The target is a RelE/ParE family plasmid stabilization system protein from Campylobacter.

Target sequence: MQIIYNDKFNRRTDEIISFIWQDSPARALKFYDDLLETIERVAYMPRKHRKSTTANDERIRDLIFKKYVIPFLIDEENDTIEILSIYGRNLP

Starting minibinder sequence: MMEKLERFLAELEKEVAGSPEGRELYRLFRNYMRAAVMLYERGRTGSRAFERAKERSRVLLRELSEEVPEVGVAAELSPDGKEVLKILN

Predicted complex (target, then binder):
Amino acid sequence: MQIIYNDKFNRRTDEIISFIWQDSPARALKFYDDLLETIERVAYMPRKHRKSTTANDERIRDLIFKKYVIPFLIDEENDTIEILSIYGRNLP
Amino acid sequence: MMEKLERFLAELEKEVAGSPEGRELYRLFRNYMRAAVMLYERGRTGSRAFERAKERSRVLLRELSEEVPEVGVAAELSPDGKEVLKILN
């Protein structure tokens, strides 16, 4: 399946990377590479991330990466996965 | 190549000094360019981070040049800029 990055994901990731960069460029690069690798694995087995969300659409699943939640849309008709956003999760 | 990037970035910083929107775009652009050059110098041109840093750098440079046209002119005239921007190809 092809991965499409939504503009909202791009913009939020720009800010997250910029924030980590202020602390450590090396940590920002590792975070970015790990994030992208994790996202690419979704295309391999997208249905393993099956999770009910507050989104009213069963095609939308949540990927958990570190403290972030990454909603994505599975579009089987177009053979694509669209990465919709990224946001911090507040979990114990 | 990092030295050339930092000289080029210093040139662009002067051009965005009077534009809050330009300074924000510049901040993001410099971070991705630094990422791309660091990965390039380490031979990590096959990494996911390198490919994404290149894409984000290209988009942000375009947006920055639209917001602050003097940046586009500086990038075309800068010998350091011409050299480092080849990484984005």
């Amino acid at each position: 399946m092809q991965i499409i990055y939504n503009d909202k994901f791009n913009r939020r990731t720009d800010e997250i990377i910029s924030f980590i960069w202020q602390d450590s460029p090396a940590r920002a690069l590792k975070f970015y590479d790990d994030l992208l690798e994790t996202i690419e694995r979704v295309a391999y087995m997208p249905r393993k991330h099956r999770k009910s969300t507050t989104a009213n659409d069963e095609r939308i699943r949540d990927l958990i990466f570190k403290k972030y939640v990454i909603p994505f849309l599975i579009d089987e008709e177009n053979d694509t996965i669209e990465i919709l956003s990224i946001y911090g999760r507040n979990l114990p | 190549m990092m030295e050339k990037l930092e000289r080029f970035l210093a040139e662009l910083e002067k051009e965005v000094a009077g534009s809050p929107e330009g300074r924000e775009l510049y901040r993001l652009f410099r971070n991705y360019m630094r990422a791309a050059v660091m990965l390039y110098e380490r031979g990590r041109t096959g990494s996911r981070a390198f490919e994404r840093a290149k894409e984000r750098s290209r988009v942000l440079l375009r947006e920055l040049s639209e917001e602050v046209p003097e940046v586009g002119v500086a990038a075309e005239l800068s010998p350091d800029g011409k050299e480092v921007l080849k990484i984005l190809n």

All structures and binding effects are predicted from computer-generated interfaces rather than measured.

## Round 1: positions 49 and 56

With lysine in place of binder Ala49 and glutamate in place of Arg56, the modelled interface deteriorates sharply. Originally, Ala49 makes a backbone hydrogen bond to target Asp33, and Arg56 a salt bridge to target Asp14. Glutamate may repel Asp14, but the variant cannot be placed reliably, and neither substitution is isolated.

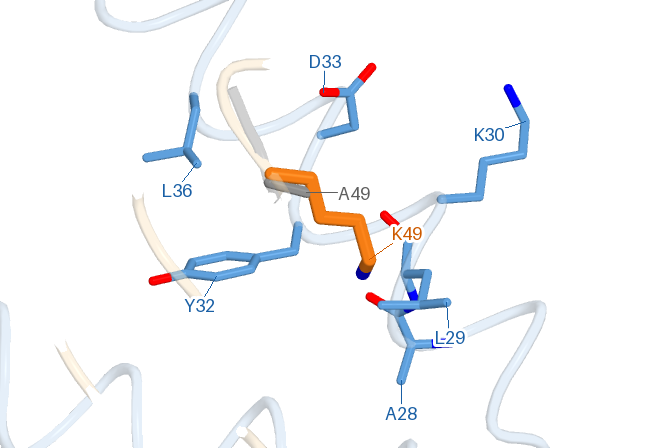
Lysine (orange) in place of Ala49 (gray), overlaid on the starting pose beside target Tyr32 and Asp33 (blue). These views use one predicted model apiece and draw its polar contacts as dashes; the text counts only contacts that most of the models share.

## Round 2: position 56

Leucine in place of binder Arg56 comes out far behind the starting design in the prediction. No dependable binding arrangement emerges. Leucine might mimic arginine's packing against target Asn10 but cannot pair with Asp14, which suggests that the positive charge matters.

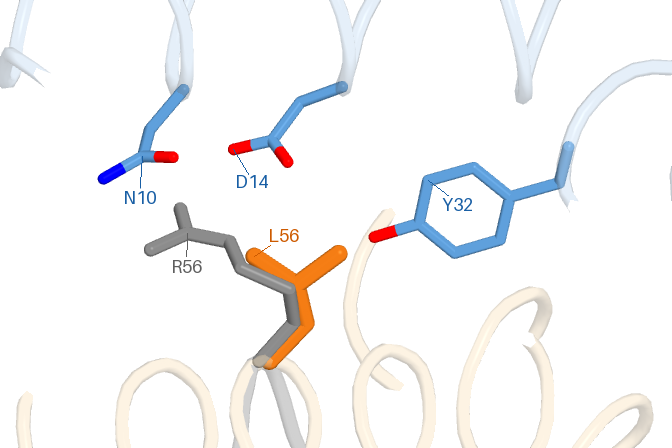
Leucine in place of Arg56, overlaid on the starting pose near target Asn10 and Asp14.

## Round 3: positions 47 and 52

Tyrosine in place of binder Ser47, together with threonine in place of Arg52, is computed to be strongly unfavorable. The loop serine only grazes target Asp33, whereas Arg52 lies against target Tyr5, Tyr32 and Leu36 and hydrogen-bonds to Asn10. Threonine is probably too short to span this patch, although the variant's placement is uncertain and the tyrosine may contribute.

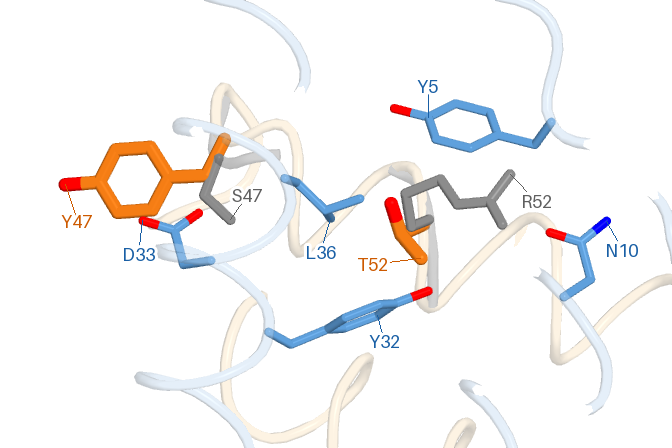
Tyrosine in place of Ser47 and threonine in place of Arg52, overlaid on the starting pose near target Tyr5, Asn10 and Asp33.

## Round 4: position 28

With phenylalanine in place of Leu28, on the binder's second helix, the modelled interface improves. Leucine contacts only target Asp14, while the ring also reaches Glu15 and Ser18, plausibly because its broad face covers more of the target helix. This variant becomes the current lead.

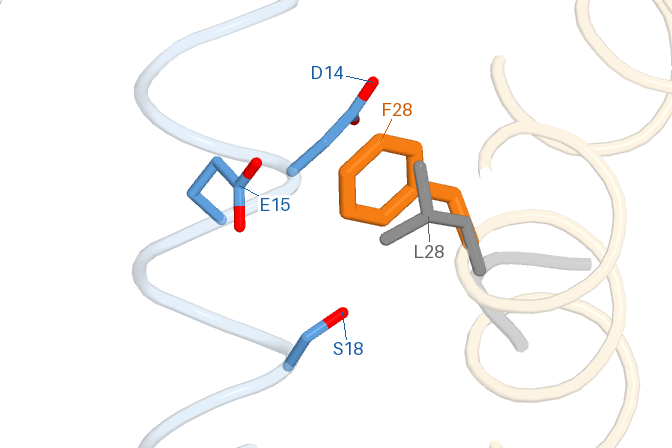
Phenylalanine in place of Leu28, with target Asp14, Glu15 and Ser18.

## Round 5: position 52

Methionine in place of binder Arg52 comes out behind the current lead in the prediction. It preserves the packing against target Tyr5, Tyr32 and Leu36 but loses the hydrogen bond to Asn10. Binder Arg27 also loses its salt bridge to target Glu15. Hydrophobic contact alone appears insufficient at position 52.

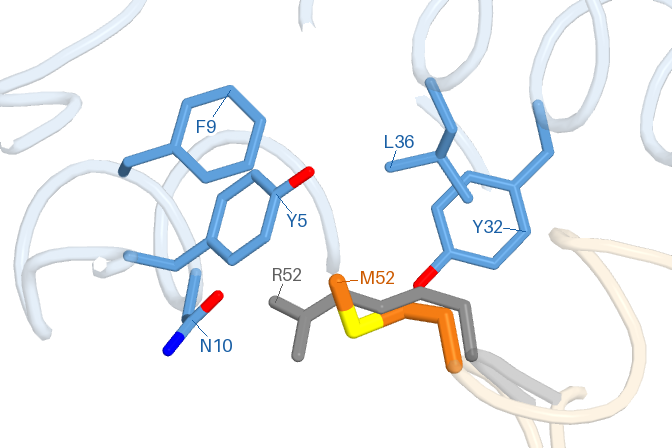
Methionine in place of Arg52, with target Tyr5, Asn10, Tyr32 and Leu36.

## Round 6: position 49

Tyrosine in place of binder Ala49 is computed to be highly unfavorable. Both residues touch target Tyr32 and Asp33, but tyrosine trades the backbone hydrogen bond to Asp33 for a bond to the backbone of target Leu29. Binder Arg27 loses its salt bridge, and Met38 its contact with target Trp21, so the added bulk may shift the binder.

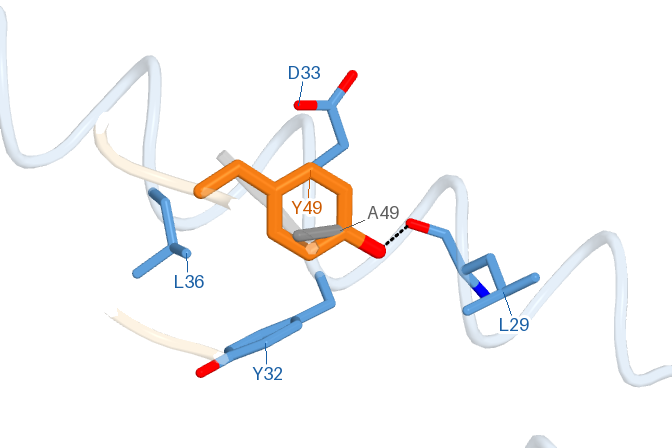
Tyrosine in place of Ala49, with target Leu29, Tyr32 and Asp33.

## Round 7: positions 34 and 53

A binder with threonine in place of Arg34 and leucine in place of Ala53 comes out ahead in the prediction and becomes the current lead. Threonine maintains contact with target Trp21, and leucine rests against target Tyr32, which alanine scarcely reaches. Binder Tyr32 gains a hydrogen bond to the backbone of target Asp14, while binder Arg27, Asn31 and Met38 lose interactions. These mixed changes do not reveal which substitution helps.

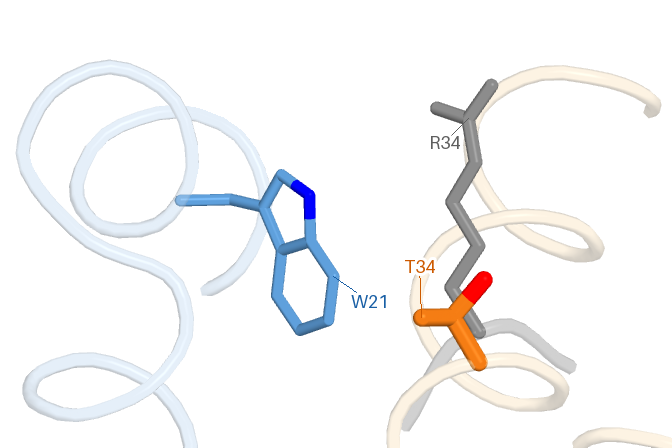
Threonine in place of Arg34, with target Trp21.

## Round 8: positions 35 and 52

When the binder carries isoleucine in place of Ala35 and methionine in place of Arg52, the modelled interface deteriorates. Position 35 exchanges target Trp21 for Ala28 and Leu29, and binder Asn31 loses its hydrogen bond to Trp21. Methionine again lacks the bond to target Asn10 and, given round 5, could account for the decline.

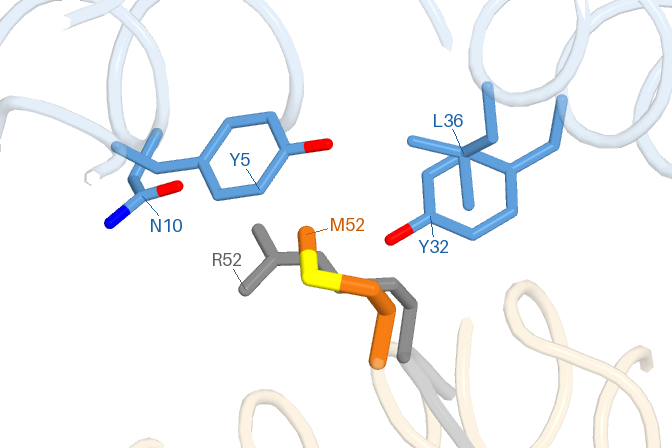
Methionine in place of Arg52, beside target Tyr5, Asn10, Tyr32 and Leu36.

## Round 9: positions 35 and 48

Isoleucine in place of binder Ala35, now with proline in place of Arg48, leaves the prediction essentially unchanged, and neither is carried forward. Isoleucine touches target Ala28 and Leu29 as well as Trp21. Proline stays against target Leu36 and Glu40 but gives up arginine's contact with Glu37 and salt bridge to Glu40. The effects may cancel, or each may be small.

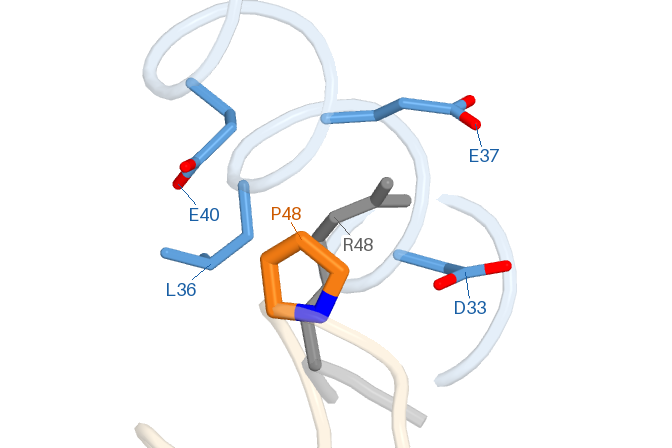
Proline in place of Arg48, with target Leu36, Glu37 and Glu40.

## Round 10: position 28

Arginine in place of binder Phe28 comes out far behind in the prediction. It forms salt bridges with target Asp14 and Glu15, yet loses the ring's packing against Glu15 and Ser18. On this part of the target, complementary charge seems a poor replacement for broad surface contact, perhaps because charged groups are costly to remove from water.

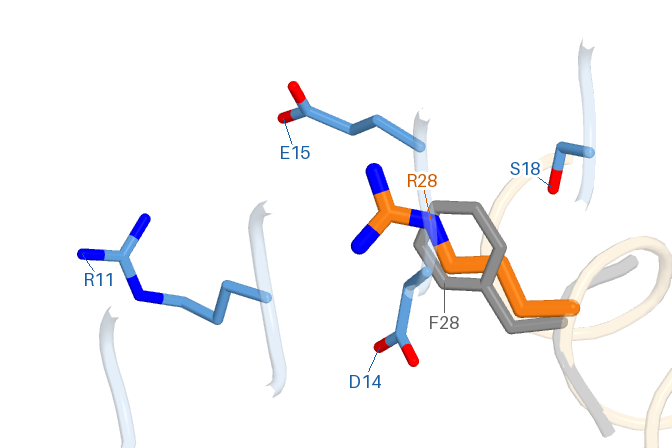
Arginine in place of Phe28, with target Asp14, Glu15 and Ser18.

## Round 11: positions 32 and 52

With glutamate in place of binder Tyr32 and tryptophan in place of Arg52, the modelled interface deteriorates severely. In the current lead, the tyrosine hydrogen-bonds to target Asp14 and contacts target Ile17 and Tyr32. Glutamate could repel Asp14, and tryptophan could crowd arginine's site by target Asn10, but no reliable complex is available to distinguish these explanations.

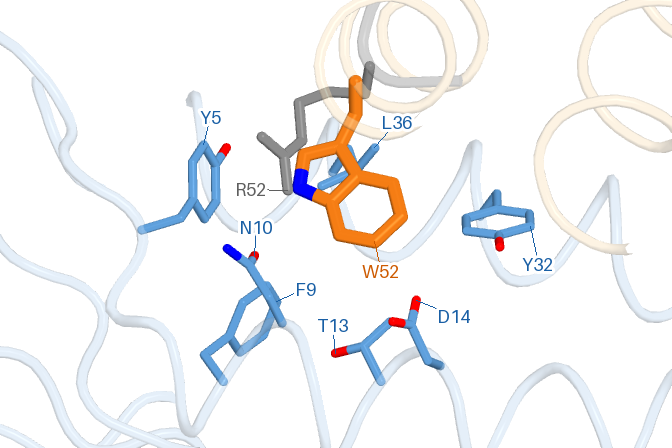
Tryptophan in place of Arg52, overlaid on the current lead's pose near target Tyr5, Asn10 and Tyr32.

## Round 12: positions 28 and 63

The combination of arginine in place of binder Phe28 and isoleucine in place of Glu63 is computed to be strongly unfavorable. Arginine pairs with target Asp14 but again covers less surface than the ring, and isoleucine removes a salt bridge to target Arg11. Since arginine alone is already very costly, the contribution of Glu63 remains unclear.

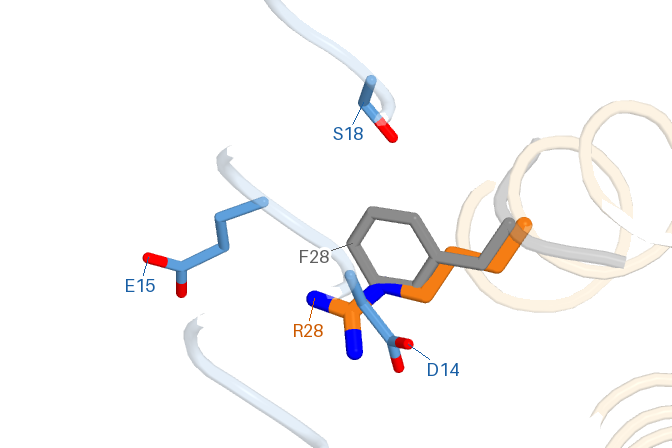
Arginine in place of Phe28, beside target Asp14, Glu15 and Ser18.

## Round 13: positions 42 and 53

Tyrosine in place of binder Arg42, with tryptophan in place of Leu53, comes out behind in the prediction. Position 42 loses a marginal contact with target Leu29, while tryptophan extends beyond target Tyr32 to Ile17 and Leu29. Binder Tyr32 loses its bond to the backbone of target Asp14, so the larger ring may disturb its neighbor, although neither substitution is tested alone.

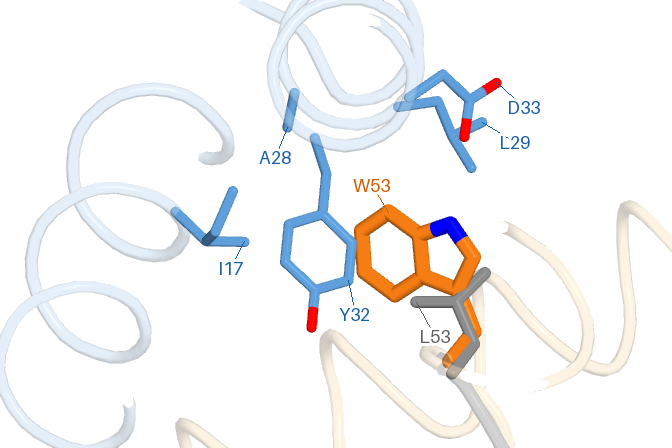
Tryptophan in place of Leu53, with target Ile17, Leu29 and Tyr32.

## Round 14: position 48

On its own, proline in place of binder Arg48 is computed to be roughly neutral, and the current lead stands. Packing against target Glu40 persists, while the salt bridge and the contacts with Leu36 and Glu37 disappear, apparently at little net cost. Proline is probably tolerated because it sits at the start of the third helix, where no backbone amide hydrogen is needed for helical bonding.

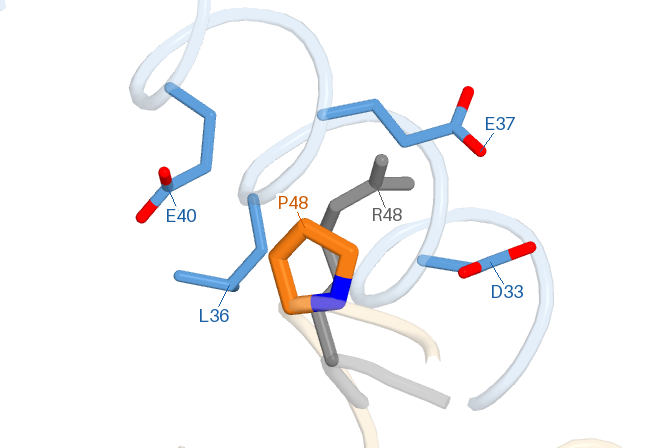
Proline in place of Arg48, beside target Leu36, Glu37 and Glu40.

## Round 15: positions 48 and 53

With proline in place of binder Arg48 and alanine in place of Leu53, the modelled interface improves, and both enter the current lead. Proline contacts target Leu36 and Glu40 without a salt bridge. The restored Ala53 hardly reaches target Tyr32, but binder Ala49 now settles against that ring. Comparison with round 14 points to the smaller residue at 53, which may allow a closer fit, at least alongside proline.

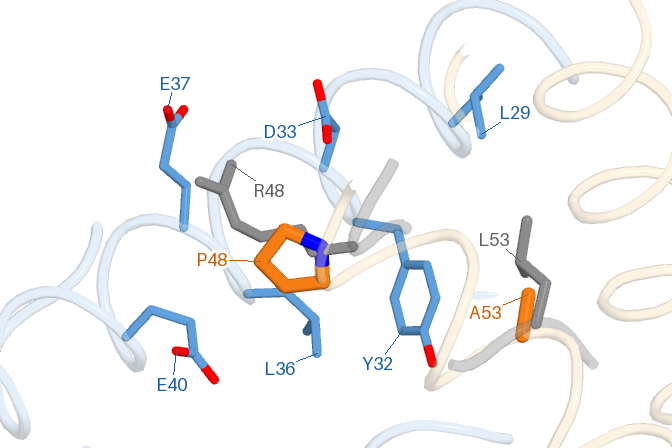
Proline in place of Arg48 and alanine in place of Leu53, with target Tyr32, Leu36 and Glu40.

## Round 16: positions 31 and 52

Glutamate in place of binder Asn31, combined with tyrosine in place of Arg52, comes out far behind in the prediction. The original residues hydrogen-bond to target Trp21 and Asn10, respectively. An extra negative charge may suit this acidic face poorly, but the variant has no well-defined pose, so contacts cannot establish the cause.

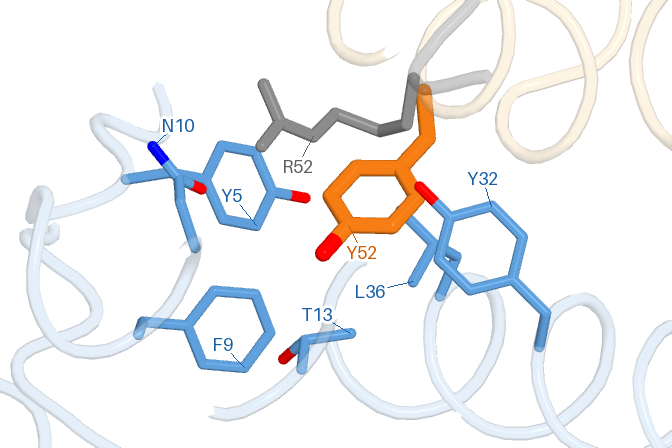
Tyrosine in place of Arg52, overlaid on the current lead's pose near target Tyr5, Phe9 and Asn10.

## Round 17: position 32

With asparagine in place of binder Tyr32, the modelled interface deteriorates greatly. Asparagine hydrogen-bonds to target Asp14 and Tyr32 but loses the packing against both and the bond to the Asp14 backbone. The salt bridge between binder Glu63 and target Arg11 also disappears. The ring's size and reach appear to matter beyond polarity alone.

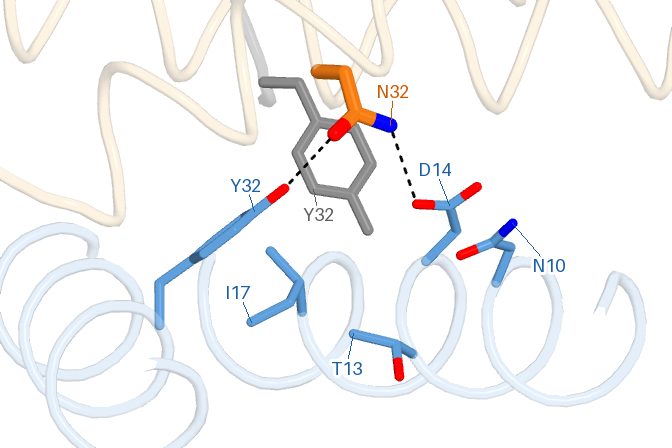
Asparagine in place of binder Tyr32, with target Asp14, Ile17 and Tyr32.

## Round 18: position 52

By itself, tyrosine in place of binder Arg52 comes out about level in the prediction and is not adopted. It retains the packing against target Tyr5, Tyr32 and Leu36 and the hydrogen bond to Asn10, and also reaches Phe9. Tyrosine thus seems to fill both of arginine's roles, which implicates binder Glu31, alone or in combination, in the result of round 16.

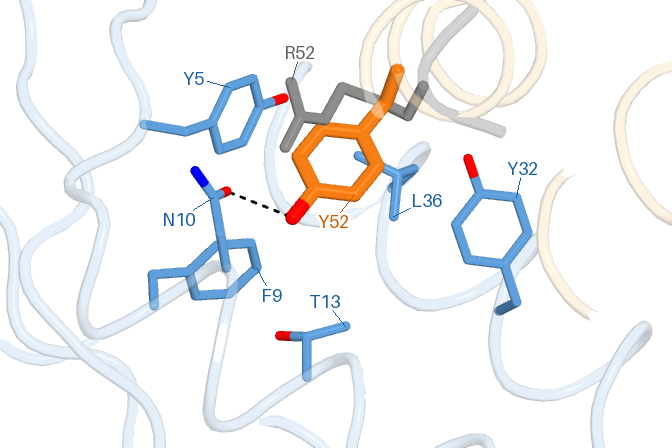
Tyrosine in place of Arg52, with target Tyr5, Phe9, Asn10, Tyr32 and Leu36.

## The resulting design

The best design overall is that of round 15: MMEKLERFLAELEKEVAGSPEGRELYRFFRNYMTAAVMLYERGRTGSPAFERAKERSRVLLRELSEEVPEVGVAAELSPDGKEVLKILN

It differs from the starting design by Phe28, Thr34 and Pro48, and comes out far ahead of it in the prediction, with a confidently modelled interface.

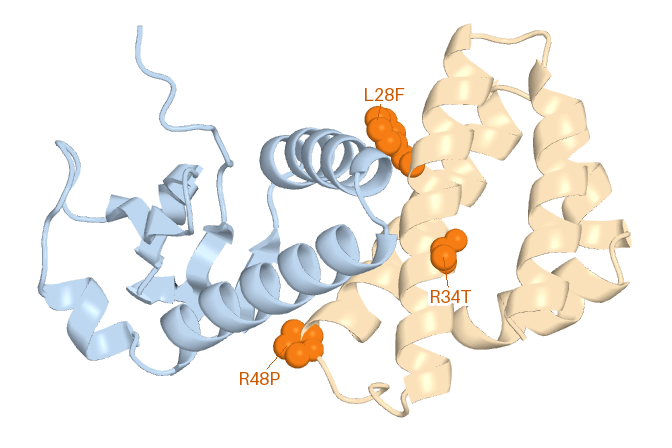
The final complex, with the target in pale blue, the binder in pale orange and side chains that differ from the start as orange spheres.

## What the predictions favor

On the binder's second helix, the predictions favor aromatic side chains against the target helix bearing Asp14: phenylalanine at 28 for broad packing, and tyrosine at 32 for packing combined with hydrogen bonds. Binder Asn31, Thr34 and Ala35 meet target Trp21, while Met38 and Leu39 cover target Leu29, although their individual contributions are not isolated.

On the third helix, they favor arginine at 56 to pair with target Asp14, and arginine or tyrosine at 52 to cover the hydrophobic patch while hydrogen-bonding to target Asn10. Alanine suits position 49 and, alongside Pro48, position 53, whereas the salt bridge at 48 appears dispensable.

The substitutions to avoid in the binder are arginine at 28, asparagine at 32, tyrosine at 49, methionine at 52, leucine at 56 and probably any new acidic residue at 31, 32 or 56. Overall, close packing that preserves the polar links to target Asn10 and Asp14 is predicted to serve better than simply adding charge or bulk.